The target is a YbaB/EbfC DNA-binding family protein from Actinoplanes.

Target sequence: MRENVTKLPRIRVDDVVAALGPDLRPGADQVGVDDAGLVRVRVTAGGGVSAVEIAGRFAGVDALAAAILGAYRQALLKRMAARLVGGAGPDPAPPRDDAPGLTDERWLDWVRDALDRADRQLTAMGRARPAAEEITGPDRFVRVRVAGGVVTDVFIDAPRAAERSPDAVAADARSALDQAAHT

Starting binder sequence: MSKFTKAMVEAFKAFLPGEGSSPEVLKKVTENLQKGVKEPPSEEAMEMLKQMIEVLKEELEKIKKQ

Modelled complex:
Amino acid sequence: MRENVTKLPRIRVDDVVAALGPDLRPGADQVGVDDAGLVRVRVTAGGGVSAVEIAGRFAGVDALAAAILGAYRQALLKRMAARLVGGAGPDPAPPRDDAPGLTDERWLDWVRDALDRADRQLTAMGRARPAAEEITGPDRFVRVRVAGGVVTDVFIDAPRAAERSPDAVAADARSALDQAAHT
Amino acid sequence: MSKFTKAMVEAFKAFLPGEGSSPEVLKKVTENLQKGVKEPPSEEAMEMLKQMIEVLKEELEKIKKQ
Repeated sequence: MRENVTKLPRIRVDDVVAALGPDLRPGADQVGVDDAGLVRVRVTAGGGVSAVEIAGRFAGVDALAAAILGAYRQALLKRMAARLVGGAGPDPAPPRDDAPGLTDERWLDWVRDALDRADRQLTAMGRARPAAEEITGPDRFVRVRVAGGVVTDVFIDAPRAAERSPDAVAADARSALDQAAHT
Repeated sequence: MSKFTKAMVEAFKAFLPGEGSSPEVLKKVTENLQKGVKEPPSEEAMEMLKQMIEVLKEELEKIKKQ
């Protein structure tokens, strides 16, 4: 049933378009799902993590950790896409540059310049090498690695998690990811 | 580029032709992109954003040819 290894979870392109097109509100929570559809992570508009749900079994803690990270990353990507396509809404932060209106012939040049500036900024960010740090959940089941404000890894302590319910691991993951978002 | 990021870019491409080589959409997405780039993106998010920039540049060229 699931697509091959080269594709993300059982989400088809049409499903992604449907999820993004009708409800692109940057203020909405976004839910990410892992490849197997067994882990869900909810991210708020502010970027924090409000829920982690584990609804199935995994072969081991490494598979579960990868699923949590995958679901979290999907939620963050949905959040970014919603802000990009759906607009910031009535966000009070005005743009720094005056954008010409569509009746102003300069608007095409403005778009080209803005896209070039964005491209250069992304390239500069990609050259940065921020230091990594580690955040441990309060129950010490889950640790997350953060570099430059970005979660790069999730780890689950197999001995500590071995006799715990999935809900306990999920709660610790939620807290660790939420702490990472607020650092 | 991850499988999800590729799917998102493909959905973005499908979204733009369906909604229009519309100047309004192109301009709005460009404005939002400038705001979004100011936040620190992950490597995957940066890859997605760069691909989306290329899609927007292609759309810009289509509008200029009209």

All structures and binding outcomes here are predicted, not measured.

The first round mutates the binder's glutamate 24 to lysine, glutamate 31 to phenylalanine and leucine 33 to methionine. On the target, Glu24 touches Leu102, Glu31 touches Trp110, and Leu33 meets Leu84 and Ala118. Predicted binding strength is far lower than for the parent, the best design so far, which is kept. The variant has no reliable placement on the target, and no single mutation can be blamed.

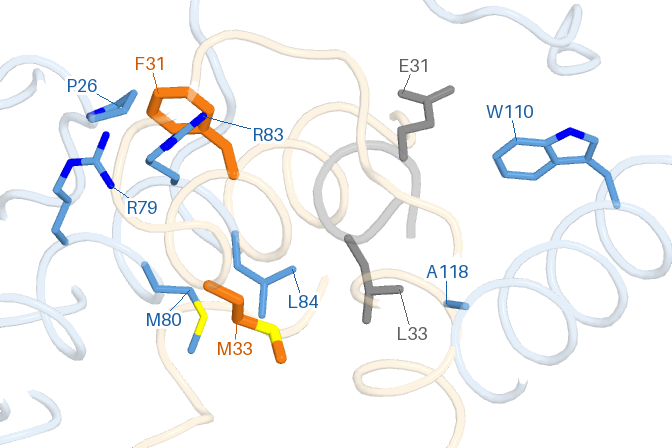
Leucine 33 to methionine and glutamate 31 to phenylalanine on the parent's pose, with old side chains gray, new ones orange, and target residues, including Leu84, Trp110 and Ala118, blue. Throughout, dashed lines are the polar contacts of just the one model drawn; the description keeps to bonds found in a majority of the models.

Round two mutates binder glutamine 34, which rests against target Trp110 and Ala114, to tyrosine. This leaves the modelled hold on the target looser, so glutamine stays. No dependable structure emerges to explain why, though the ring may be too bulky here.

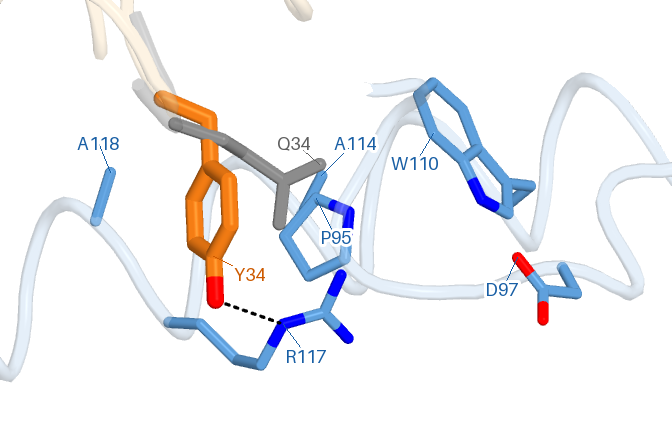
Glutamine 34 to tyrosine, beside target Trp110 and Ala114.

Round three mutates the binder's lysine 27 to leucine, alanine 45 to glycine and leucine 60 to histidine. Lys27 hydrogen-bonds to the target's Pro100 backbone and touches its Leu102. Ala45 meets target Met80, and Leu60 lies against target Leu108, Val111 and Arg112. The model estimates that the mutations boost binding, and the variant becomes the parent.

Leu27 now sits against target Pro100 and Trp110, rings that suit a nonpolar side chain. His60 keeps leucine's partners and adds a hydrogen bond to the target's Leu108 backbone, while Gly45 only grazes the target. Positions 27 and 60 are plausible sources of the gain, but neither is isolated.

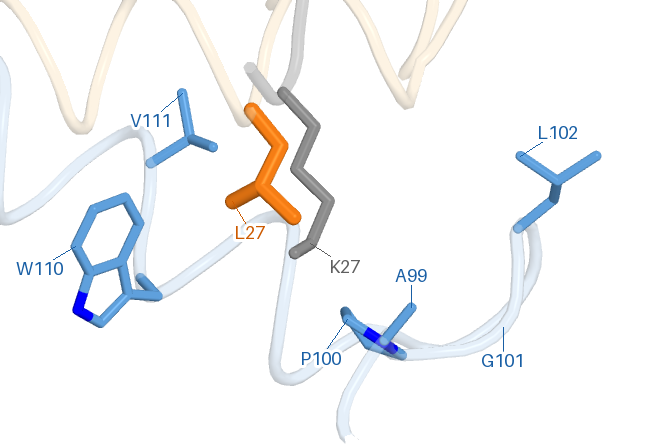
Lysine 27 to leucine, near target Pro100, Leu102 and Trp110.

Round four mutates the binder's methionine 8 to leucine, proline 41 to tyrosine and lysine 57 to arginine. Met8 contacts target Leu20, Leu24 and Ala81, and Pro41 contacts target Met125. Lys57 touches the target's Leu115 and forms a salt bridge with its Asp119. Engineered into the parent, the mutations greatly loosen predicted binding and are discarded. The bound arrangement is too uncertain to reveal a cause.

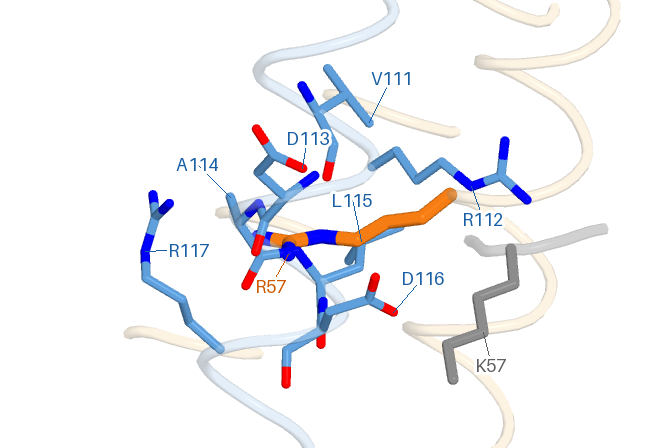
Lysine 57 to arginine on the parent's pose, near target Leu115 and Asp116.

Round five mutates only binder methionine 8, the neighbor of target Leu20, Leu24 and Ala81, to leucine. Computed binding strength is higher than for the parent, and the mutation is carried forward. Leu8 contacts target Leu20, Leu77 and Ala81, a nonpolar patch that its branched shape may fit better. The previous loss therefore probably involves Tyr41, Arg57 or both.

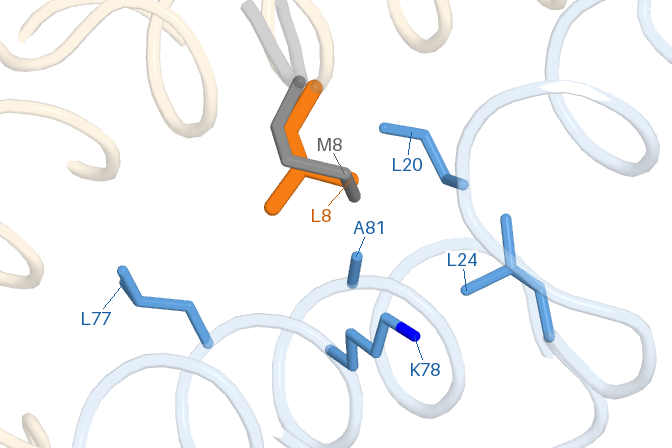
Methionine 8 to leucine, among target Leu20, Leu77 and Ala81.

Round six mutates the binder's leucine 8 to valine, leucine 27 to alanine and lysine 28 to arginine. Leu8 occupies the patch just described, Leu27 nestles among target residues including Pro100, Leu102 and Trp110, and Lys28 touches target Gly87 and Ala88. The predicted hold becomes much looser, and the parent stands. No trustworthy complex results, but shortening both leucines plausibly removes hydrophobic packing.

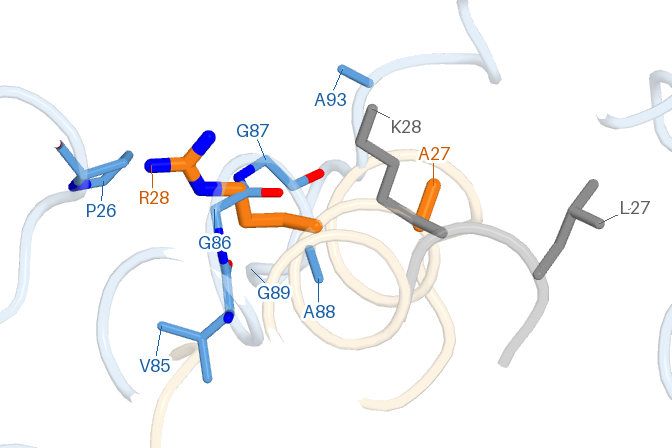
Leucine 27 to alanine and lysine 28 to arginine on the parent's pose, with target Gly87 and Ala88.

Round seven mutates the binder's valine 29 to isoleucine, glycine 36 to leucine and glutamate 59 to glutamine. Val29 just brushes target Leu84 and Ala88, and the other two make no lasting target contact. The model estimates that binding is boosted, so all three enter the parent.

Ile29 now rests firmly on target Leu84 and Ala88, Leu36 reaches target Met80, Arg83 and Leu84, and Gln59 still has no regular partner. The added nonpolar bulk probably fills gaps at the interface.

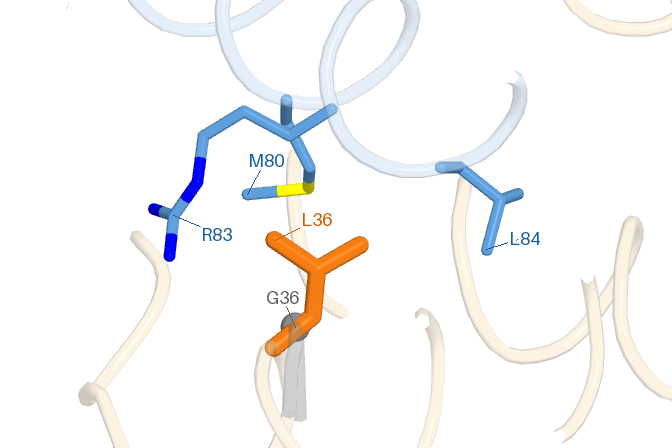
Glycine 36 to leucine, beside target Met80, Arg83 and Leu84.

Round eight mutates the binder's lysine 28 to tryptophan, leucine 36 to glutamate and lysine 57 to valine. Lys28 borders target Gly87 and Ala88, Leu36 covers target Met80, Arg83 and Leu84, and Lys57 pairs with target Asp116 and Asp119. Built into the parent, the mutations sharply loosen predicted binding and are dropped. The binder's position is unresolved. A charge on a nonpolar patch, lost salt bridges or tryptophan's bulk could each contribute.

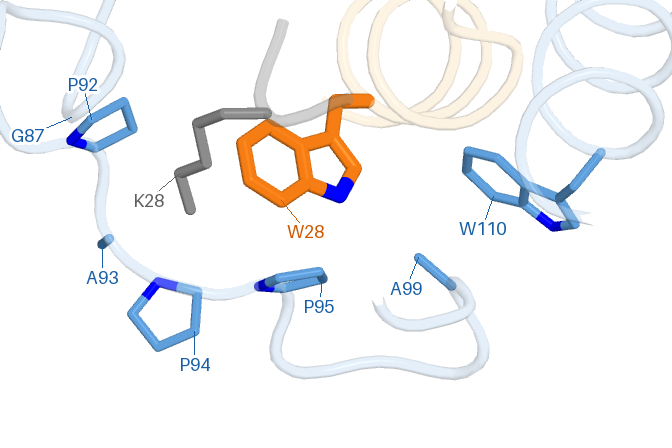
Lysine 28 to tryptophan on the parent's pose, near target Gly87, Pro92 and Pro95.

Round nine mutates only binder leucine 36, which lies on target Met80, Arg83 and Leu84, to glycine. Predicted binding strength falls far below the parent's, so leucine remains. The variant finds no clear binding position. This isolates Leu36 as important in the current parent, probably for its packing and perhaps because leucine stabilizes a helix better than glycine.

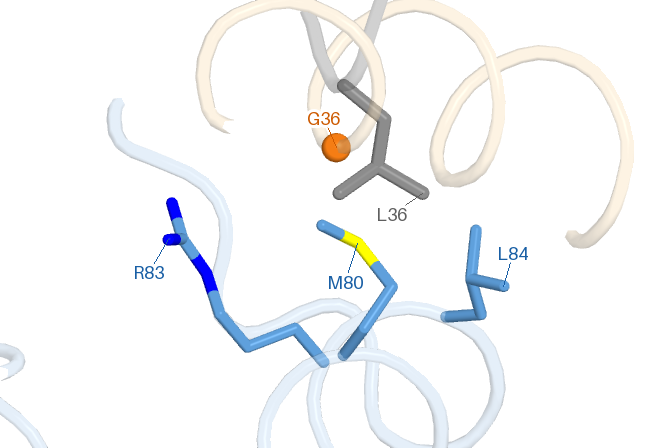
Leucine 36 to glycine, beside target Met80, Arg83 and Leu84.

Round ten mutates binder leucine 49, in contact with target Met80 and Leu122, to glutamate. The modelled hold is far looser, and the parent is retained. No credible complex is predicted, likely because a carboxylate must shed water to sit between these nonpolar side chains and gains no partner in return.

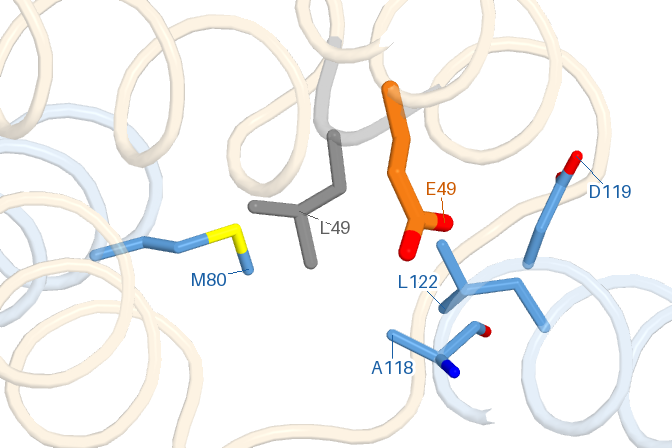
Leucine 49 to glutamate on the parent's pose, near target Met80 and Leu122.

Round eleven mutates the binder's phenylalanine 4 to glutamate, proline 40 to valine and proline 41 to tyrosine. On the target, Phe4 covers Gln74, Leu77 and Lys78, Pro40 meets Gly149 and Val150, and Pro41 meets Leu122. The model estimates greatly diminished binding, and the mutations are set aside.

Of phenylalanine's partners, Glu4 keeps only Gln74, and it lies near the like charge of target Asp35. Val40 touches target Met80, and Tyr41 target Val150. Lost packing, repulsion and a rearranged binder loop may all play a part.

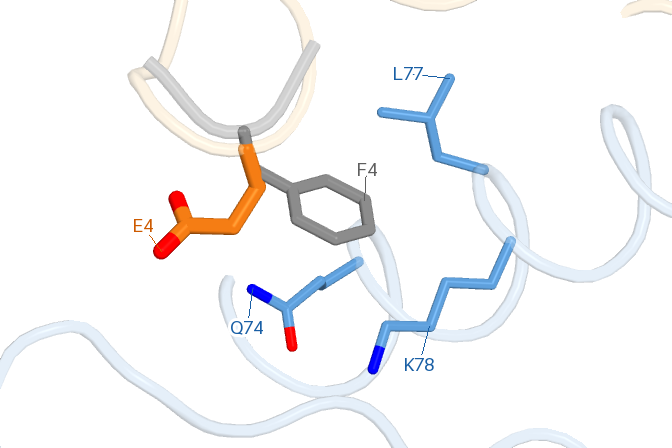
Phenylalanine 4 to glutamate, beside target Gln74, Leu77 and Lys78.

Round twelve mutates the binder's valine 25 to methionine, isoleucine 29 to leucine and asparagine 32 to glutamine. Val25 touches target Ala88, Ile29 touches target Leu84 and Ala88, and Asn32 hydrogen-bonds to the target backbone at Arg83, Leu84 and Gly86. Introduced into the parent, the mutations loosen predicted binding and are not kept.

Met25 shifts to target Val13, Leu29 retains the same partners, and Gln32 preserves only the hydrogen bond to Arg83. The longer amide may match this stretch of backbone less well.

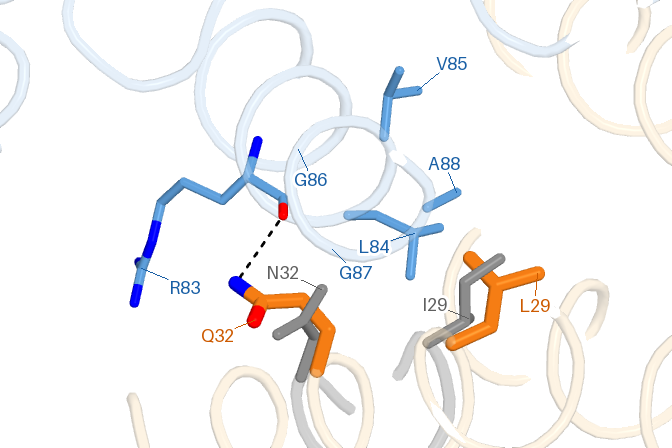
Asparagine 32 to glutamine and isoleucine 29 to leucine, along target Arg83 to Ala88.

Round thirteen mutates the binder's leucine 8 to lysine, asparagine 32 to glutamate and proline 40 to aspartate. In this parent Leu8 touches target Leu77, Asn32 bonds to the target backbone, and Pro40 meets target Gly149 and Val150. Computed binding strength is much lower, so the parent stays. The variant cannot be placed reliably, but charges probably suit these sites poorly, and glutamate cannot donate hydrogen bonds as asparagine's side chain does.

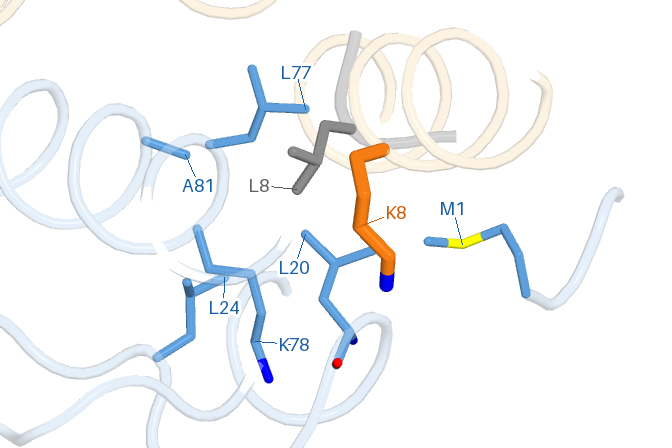
Leucine 8 to lysine on the parent's pose, near target Leu20, Leu77 and Ala81.

Round fourteen mutates the binder's glutamate 31 to arginine, leucine 36 to lysine and proline 40 to glutamate. Glu31 touches target Pro95 and hydrogen-bonds to the target backbone at Arg96 and Asp97, near the latter's negative charge. Leu36 and Pro40 have the partners already described. The predicted hold is far looser, and the parent is unchanged. No convincing complex forms. One possible cause is Lys36, which would put a positive charge beside target Arg83.

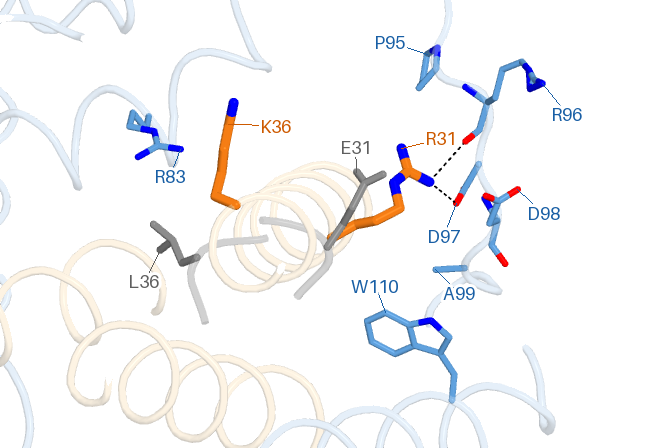
Glutamate 31 to arginine and leucine 36 to lysine, near target Arg83, Arg96 and Asp97.

Round fifteen mutates the binder's glutamate 24 to leucine, leucine 33 to glutamate and serine 42 to alanine. On the target, Glu24 contacts Pro92 and Leu102, Leu33 contacts Leu84 and Ala118, and Ser42 skims Val150. The model estimates severely diminished binding, and the variant is dropped. Its placement is uncertain, though burying a charge at position 33 is a plausible cause.

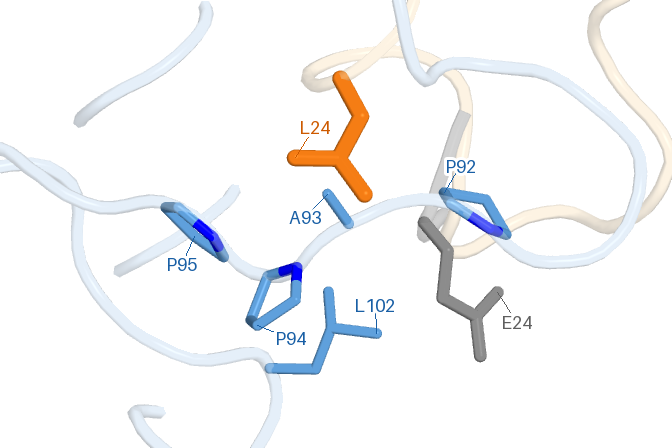
Glutamate 24 to leucine on the parent's pose, near target Pro92 and Leu102.

The best design overall comes from round seven and is predicted to bind far better than the start. Its new residues are Leu8, Leu27, Ile29, Leu36, Gly45, Gln59 and His60.

Final binder sequence: MSKFTKALVEAFKAFLPGEGSSPEVLLKITENLQKLVKEPPSEEGMEMLKQMIEVLKEQHEKIKKQ

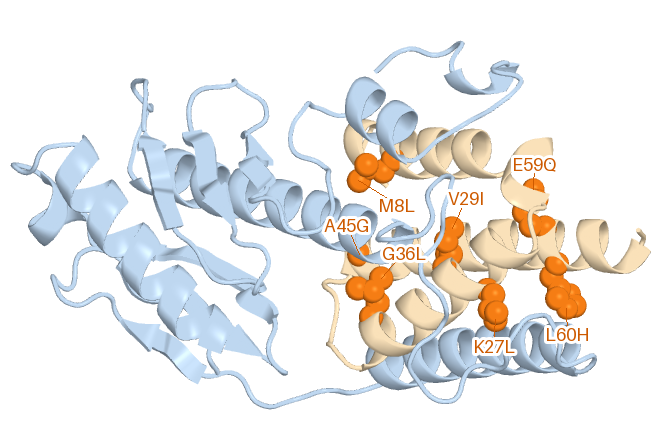
The final complex, with the target pale blue, the binder pale orange, and side chains that differ from the start as orange spheres.

The predictions favor a binder with a broad, closely fitted nonpolar face. Single mutations give the firmest evidence, supporting leucine at binder position 8 against target Leu77, at 36 against target Met80 and Leu84, and at 49 against target Met80 and Leu122. Combined mutations suggest, less directly, an aromatic ring at binder position 4 and large aliphatic side chains at 27, 29 and 33.

Around this face, the predictions favor glutamine over tyrosine at binder position 34. More tentatively, they favor the binder's Asn32 and His60 for hydrogen bonds to the target backbone, its Lys57 opposite target Asp116 and Asp119, and its loop prolines 40 and 41. They disfavor shrinking the interface leucines and, above all, placing charges on the target's nonpolar patches.